Nanobody variants against a bacterial gliding motility protein

A glutamate on a helix of the target, a bacterial gliding motility protein, stands out in the site studied here: the starting nanobody meets it with both charged and aromatic side chains. Beside the helix, a strand and its adjoining loops offer a mixture of acidic and hydrophobic residues. All structures and changes in binding described here are computed predictions, and none has been measured.

Target sequence: MKYTLAHEQLNGIEEVLQKDLMELGVHCVVLIDMAGNIIADLDNGEMGHDVYTLAALAAGNFGAISAMAKIIGEDEFSLLFHKGKRENIHFSKVMNDFLLVTIFGKETSLGFLRLKVAESIGKMEKILGP

Starting nanobody: EVQLLESGGGEVQPGGSLRLSCAASGFTFSDYRMSWYRQAPGKQREWVSVIYAFGATKYAESVKGRFTISRDNAKNTLYLQMSSLRAEDTAVYYCAKRNRYANISAGENVNYWGQGTLVTVKP

Backbone model:
């Protein structure tokens, strides 16, 4: 389904992401569709990341990883996470149509992040649902 | 049709204060995140502060504790209260409406800019 989103829905999504993820100390969150179009983005205001390139690469990467999962007999991988020296990146699916990309540092544990991501997805699905 | 008109700039001594205003029209002001940017002579435009439609605010590290962003949705006006001003704060200050990626076409302008208001902090 192609989403046409009202400003109230977009504001609601941004509020969920701010309260559940940015206030946890996450550096950047981006919600995208599977074609790489950006639905929402929040960061700590520094605007240093190339969000357009990140969105396109994240969508492509998720498609490739999903194909690999099917080759080995999995519907999908349960954890999509890359650890860097300074920044980590985590990916979660939302309603099969969207991808939530989270960039965070060492101060945020992956386990706690995954819990808060799951909570935020539940709230966003209520906003995005018909 | 979108218009952003900044005012309140001027000359000020170091340590002084100014309040910038941005009168907005041509869109439903309360629906959009709004930002202040600034551009010093010979430098690129840099982000200063943002206020979201839901009220949360964030600041560049260089202005934290000295600048306060606020909005009055009834008056369609964005504000920047600046205090403890320094020579480094000298710049043209721009009000910006952040468009939403979901609602704009390819080849997008993410920000719509005002004309700017000059703030000069005397050395």

Residues are numbered sequentially along each chain, without an antibody numbering scheme. The glutamate is target E14, which forms salt bridges with binder R33 in CDR1 and R100 in CDR3 and lies against F54 in CDR2. Nearby, binder R98 pairs with D41 on the target strand, and binder Y101 rests against target I38, D41 and Y52. Each trial is compared with the baseline, the best design up to that point.

Trial 1 introduces Y32L+R98N, and predicted affinity decreases. In the baseline, Y32 of CDR1 lies against target H7 and hydrogen bonds to it, while R98 of CDR3 forms its salt bridge with target D41. The variant cannot be placed reliably, so its contacts are unknown. Leucine lacks a hydroxyl and asparagine lacks a charge, and either loss could contribute.

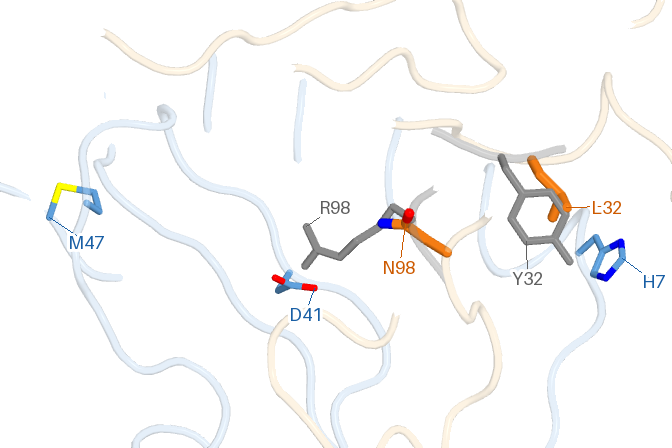
Y32L+R98N is shown near target H7, D41 and M47, with old side chains in gray, new ones in orange and target residues in blue. Each close-up shows one of several predicted models, with close polar atoms joined by dashes; the discussion ignores those that don't recur across predictions.

In trial 2, N103E+N109F is predicted to strengthen binding. Neither CDR3 position holds a consistent contact with the target before or after mutation, and binder Y32 loses its hydrogen bond to target H7. The contacts therefore do not explain the gain. Both mutations enter the baseline.

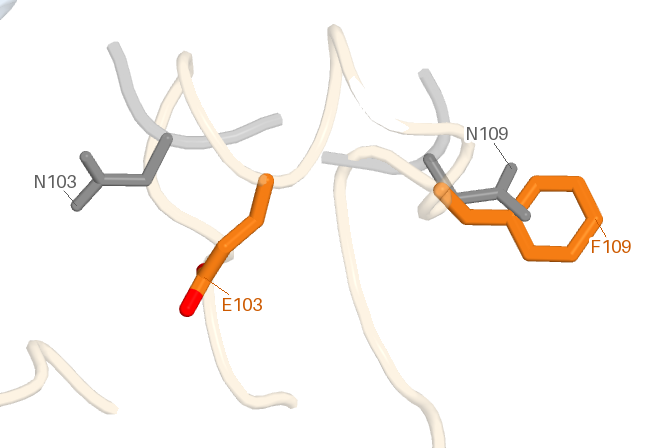
N103E+N109F is shown with the old binder laid onto the new pose and no target residue near enough to draw.

Trial 3 tests D31P+R100Y, and predicted affinity decreases sharply. Binder D31 in CDR1 rests against target H7 and hydrogen bonds through its backbone to N11. Binder R100 runs along the same helix, lying against target H7 and L10, hydrogen bonding to H7 and N11, and pairing with E14. No dependable pose emerges for the variant. Tyrosine cannot supply the salt bridge, and proline may distort CDR1, but their effects are not separated here.

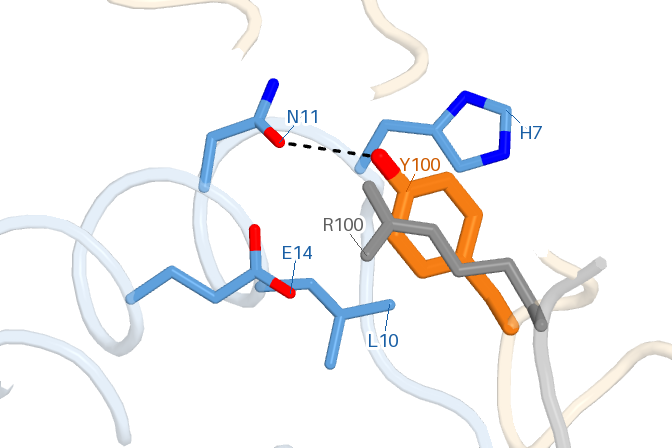
R100Y is shown with target H7, L10, N11 and E14.

With G107R in trial 4, predicted affinity increases. The CDR3 glycine has no lasting contact, whereas the arginine just reaches A35 and N37 in a target loop. The pose shifts, and binder Y101 gains packing against target L5 and I39 and a hydrogen bond to D33. Binder D31 loses its backbone bond to target N11, and binder I104 leaves target Y52. Since the arginine's own contacts are light, the benefit may come from the better seating of Y101. G107R is carried forward.

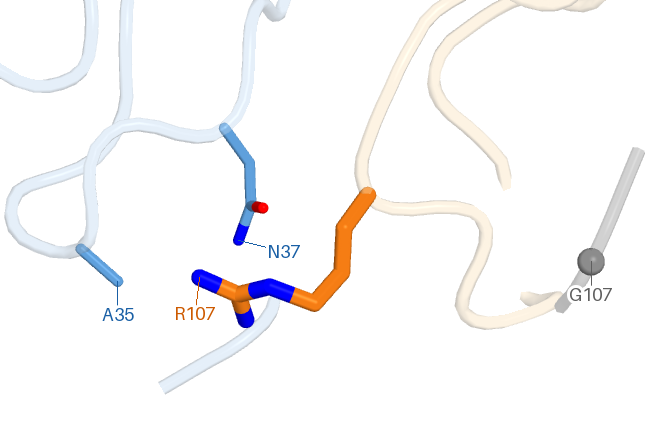
G107R is shown beside target A35 and N37, with the old binder superposed on the new pose.

R100P, in trial 5, is predicted to weaken binding greatly. The baseline arginine engages target H7, L10, N11 and E14, and the proline variant has no trustworthy placement. Proline offers neither the reach, the charge nor the hydrogen bond donors of arginine, and it may also bend CDR3. A change at this position alone is thus enough for a large predicted loss.

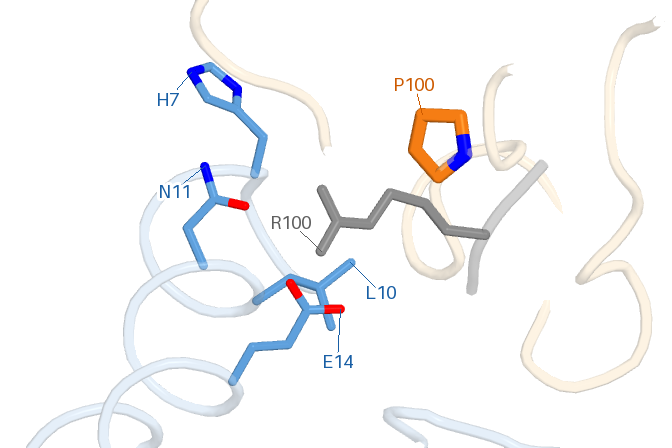
R100P is shown alongside target H7, L10, N11 and E14.

Trial 6 combines R100T+S105Q, with a large decrease in predicted affinity. T100 keeps none of the arginine's hold on the helix. Binder S105, also in CDR3, only grazes target K2, and the glutamine brushes M1, K2, Y3, D33 and N37 without engaging them firmly. In the shifted pose, binder R98 loses its salt bridge to target D41, Y101 leaves target N37 and I38, and binder E61 approaches the like charge of target E46. New contacts from binder D31 and Y52 to the helix evidently do not compensate. Loss of the arginine is the likelier cause, although S105Q may contribute.

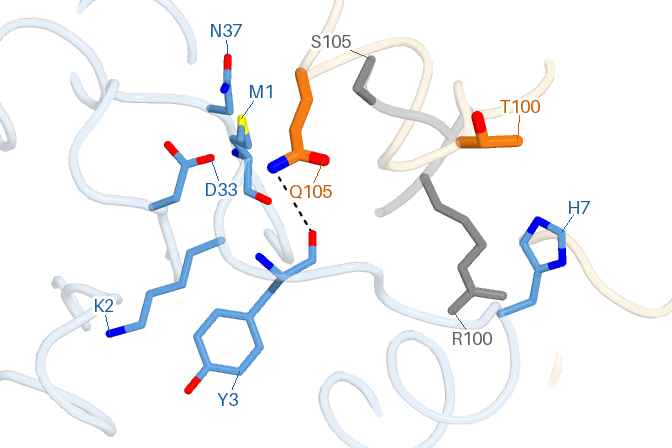
R100T+S105Q is shown with target M1, K2, Y3, H7, D33 and N37, the old binder overlaid on the new pose.

In trial 7, K58T leaves predicted affinity essentially unchanged. The CDR2 lysine hydrogen bonds to target Q18 and the backbone of D43, while the shorter threonine only skims Q18 and N44. As the pose adjusts, binder Y101 trades contacts with target L5 and D33 for contacts with D41, binder R33 loses its salt bridge to D41, and binder D31 regains its bond to target N11. Either the lysine's bonds add little or the rearrangement offsets their loss. The baseline keeps K58.

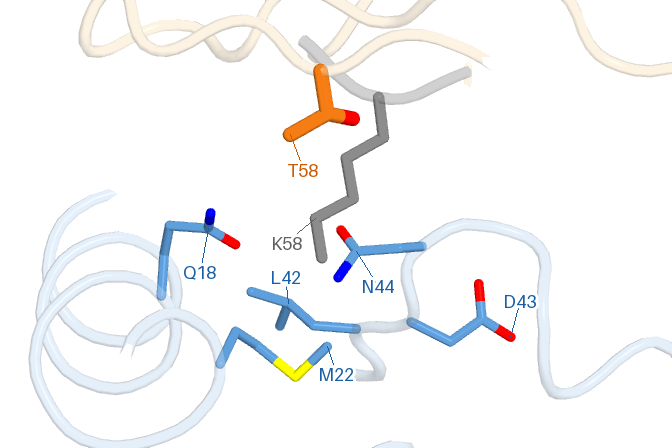
K58T is shown with target Q18, M22, L42, D43 and N44.

Trial 8 makes R100Y+Y101G, which is predicted to weaken binding severely. These CDR3 neighbours span the site in the baseline: R100 holds the helix, while Y101 lies among target L5, N37, I38 and I39 and hydrogen bonds to D33. The variant's pose is uncertain. Glycine removes a ring well suited to that largely hydrophobic patch, but its cost cannot be separated from that of replacing R100.

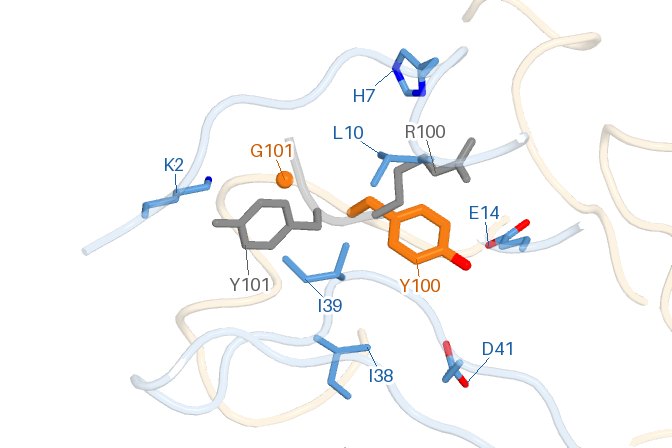
R100Y+Y101G is laid onto the earlier design's pose, beside target K2, H7, L10, E14, I38, I39 and D41.

For F54K+R100V in trial 9, predicted affinity decreases steeply. Binder F54 normally lies across target E14, E15 and Q18, further along the helix from the residues that R100 covers. No reliable complex is obtained. A lysine might seem suited to those glutamates, but it gives up the ring's broad surface and does not rescue a design with a short, uncharged valine at position 100.

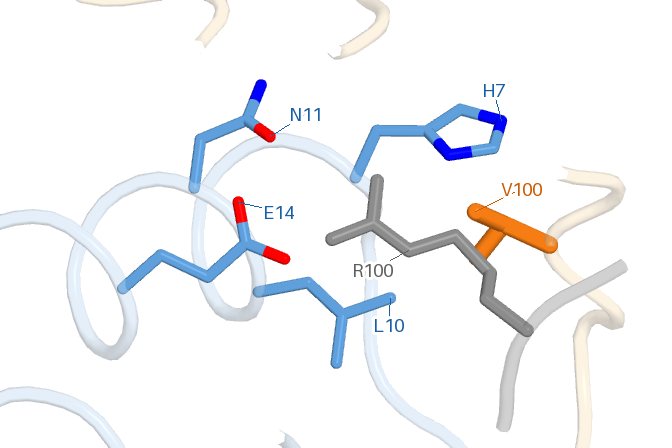
R100V is shown next to target H7, L10, N11 and E14.

The mutation in trial 10, R98S, is predicted to weaken binding. Serine makes no persistent contact where arginine pairs with target D41. Binder R100 also loses its hydrogen bond to target H7, and F109, which touches target I38 in the current baseline, comes away from it. Added packing of binder Y101 against target D33 does not make up the difference. R98 may therefore help arrange CDR3 as well as supplying a charge.

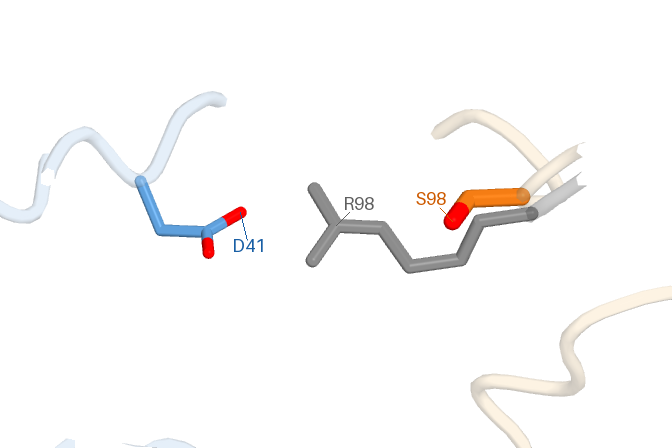
R98S is shown with target D41.

Trial 11 tests R100H, and predicted affinity decreases. Histidine stays against target L10 but loses the contacts with H7 and N11 and the salt bridge to E14. Elsewhere, binder R33 loses its salt bridge to target D41, and Y101 exchanges contacts with target L5 and D33 for packing against target D41 and Y52. The penalty is smaller than with proline, perhaps because histidine preserves some packing, although it is too short and too weakly charged to stand in for arginine.

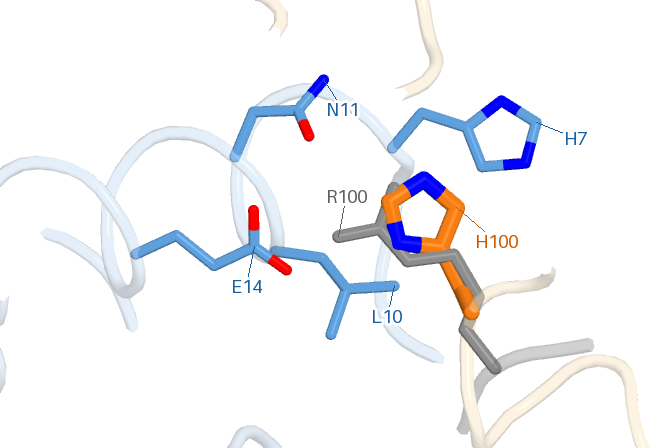
R100H is shown among target H7, L10, N11 and E14.

In trial 12, Y52R+F109H brings a large decrease in predicted affinity. In the baseline, binder Y52 of CDR2 rests on target L42, and binder F109 on target I38. The variant finds no convincing position on the target. Both mutations put a more polar group opposite an aliphatic side chain, a plausible cost at either place even on a target with many acidic residues.

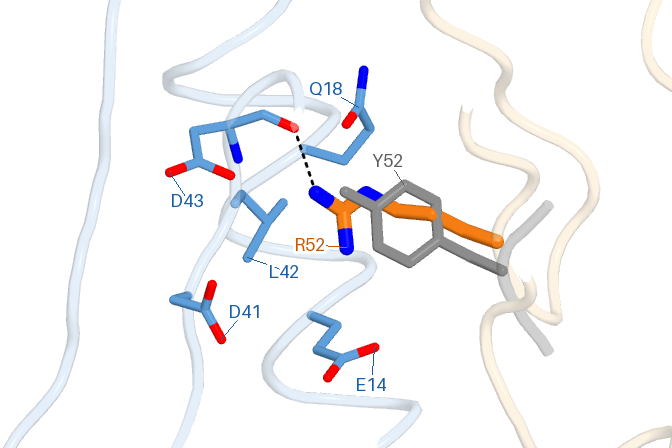
Binder Y52R is shown with target E14, Q18, D41, L42 and D43.

R33H+F109Y, in trial 13, is predicted to weaken binding substantially. Binder R33 links the target's helix and strand through salt bridges to E14 and D41 and a hydrogen bond to the D41 backbone, while F109 contacts target I38. The new contacts cannot be assigned with confidence. Histidine is unlikely to span the two acids, which makes R33H the more obvious suspect, but the added hydroxyl at position 109 may also matter.

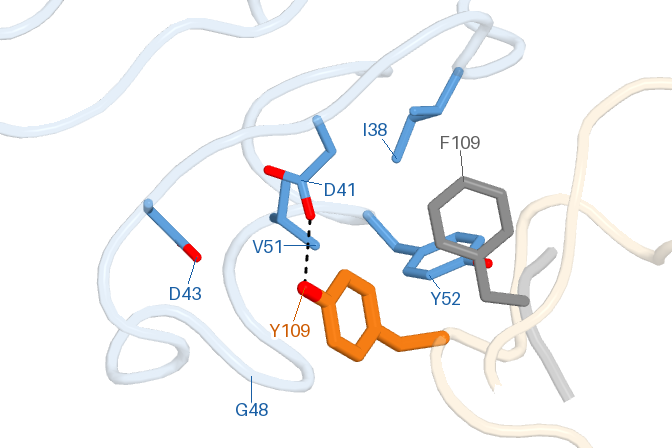
F109Y is shown with target I38, D41, D43, G48, V51 and Y52.

Trial 14 introduces R98K, and predicted affinity decreases sharply. Lysine retains the salt bridge to target D41, yet binder R33 loses its own bridge to that residue and F109 loses contact with target I38. Positive charge alone appears insufficient, and the flat, branched end of arginine may let R98 share D41 with R33. Serine at position 98 leaves the R33 bridge intact, which could explain why it costs less than the chemically closer lysine.

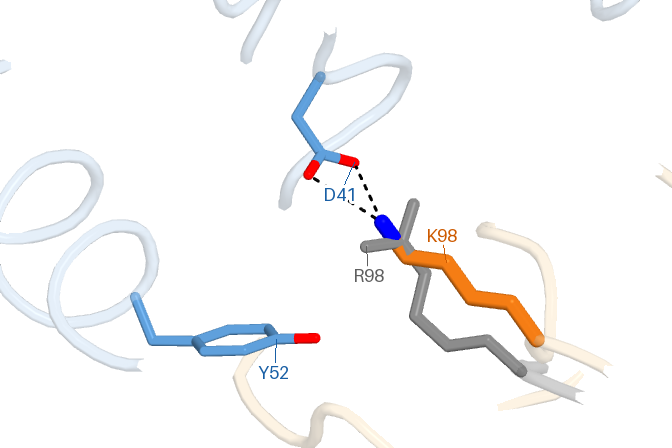
R98K is shown beside target D41 and Y52.

In trial 15, A102G+S105M is predicted to strengthen binding greatly. Within CDR3, position 102 exchanges a glancing contact with target L5 for one with K2, and position 105 loses its light touch on K2. The gains lie elsewhere: binder D31 recovers its backbone bond to target N11, binder A53 settles against N11, and Y101 adds packing against target D33. Glycine's flexibility may let the loop seat better, but this is an inference, and neither mutation can be credited alone. Both join the baseline.

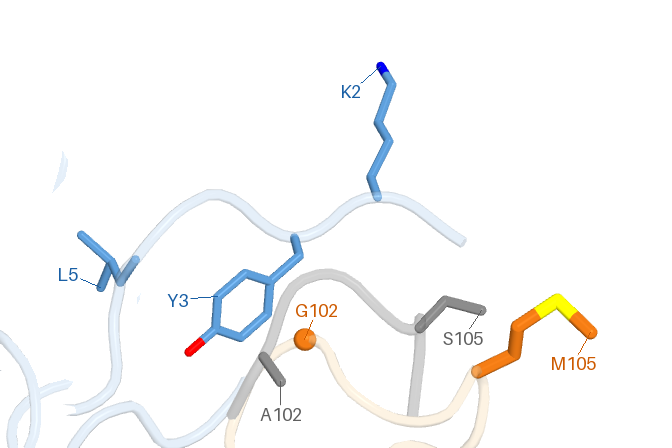
A102G+S105M is shown with target K2, Y3 and L5.

With R107G+F109P in trial 16, predicted affinity decreases by a wide margin. In this baseline, R107 hydrogen bonds to the backbone of target A35 and G36, while F109 lies against target I38 and Y52 and bonds to that tyrosine through its own backbone. Neither replacement holds a stable contact. Glycine has no side chain to reach the loop, and proline lacks both the aromatic ring and a backbone NH. Binder Y101 also loses target L5 and I38, and new contacts from binder R98, M105 and V110 do not appear to compensate.

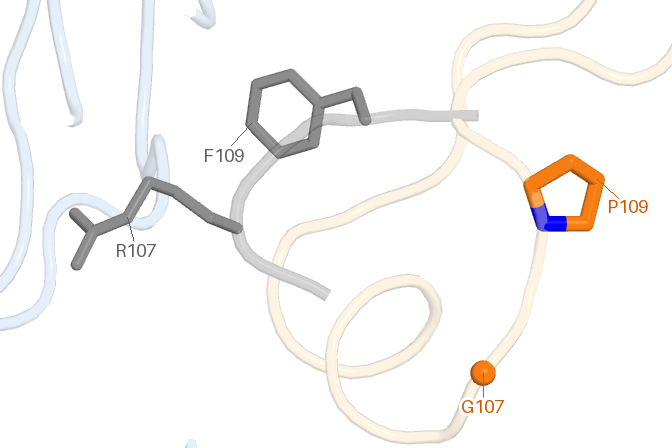
R107G+F109P is shown with the old binder superposed on the new pose and no target residue within drawing distance.

Trial 17 applies Y52G+Y101F to the binder and is predicted to weaken binding severely. Binder Y52 lies against target E14 and L42 in the baseline, and Y101 covers target L5, D33, N37, I38 and I39 while hydrogen bonding to D33. The variant has no well-defined pose. Glycine removes the CDR2 ring, and phenylalanine removes the hydroxyl suited to target D33, so either or both may be responsible.

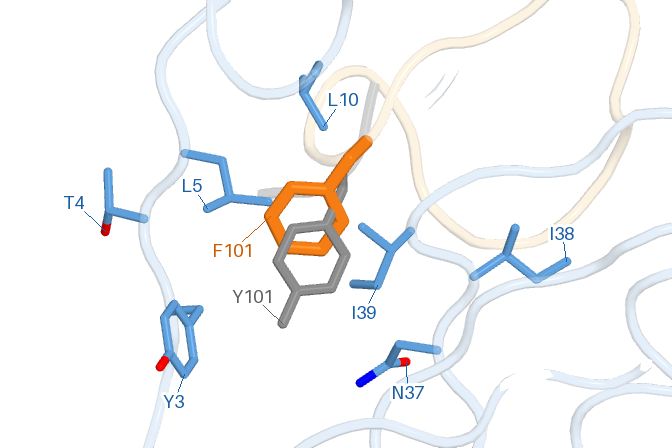
Y101F is shown with target Y3, T4, L5, L10, N37, I38 and I39.

The best design overall is that of trial 15, which carries A102G+N103E+S105M+G107R+N109F, all in CDR3. Its predicted affinity is far higher than that of the starting nanobody, and its interface is modelled with confidence.

Final nanobody: EVQLLESGGGEVQPGGSLRLSCAASGFTFSDYRMSWYRQAPGKQREWVSVIYAFGATKYAESVKGRFTISRDNAKNTLYLQMSSLRAEDTAVYYCAKRNRYGEIMAREFVNYWGQGTLVTVKP

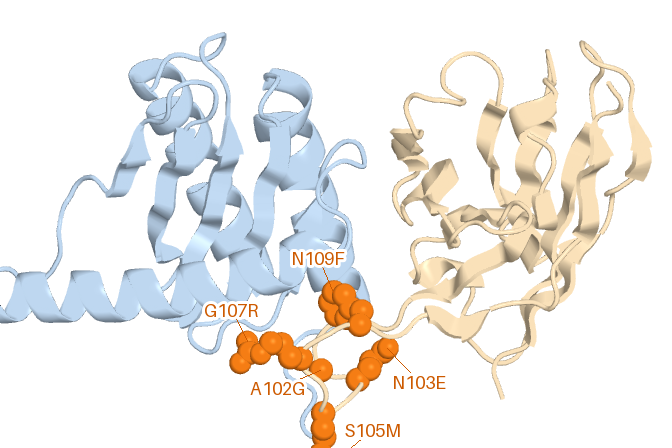
The whole final complex is shown with the target in pale blue, the binder in pale orange and side chains that differ from the start as orange spheres.

The predictions favor a binder that meets target E14 and D41 with arginines: R100 along the helix, R98 at the strand and R33 bridging the two. Single mutations support this directly at positions 98 and 100, while the case for R33 rests on its contacts and a paired mutation. Around this charged centre they favor aromatic side chains, with binder Y101 on the patch around target I38 and I39 and bonded to D33, binder Y52 on target L42, F54 on the helix, and F109 against target I38 and Y52. These aromatic preferences also come from paired mutations and are less certain.

Elsewhere in CDR3, the predictions favor arginine at position 107, within reach of the target backbone at A35 and G36, along with G102 and M105 together and E103 in company with F109. Binder position 58 tolerates threonine. The changes to avoid are replacing the central arginines, even with lysine at 98 or histidine at 100, placing proline at contact positions, and exchanging the interface rings for glycine or charged side chains.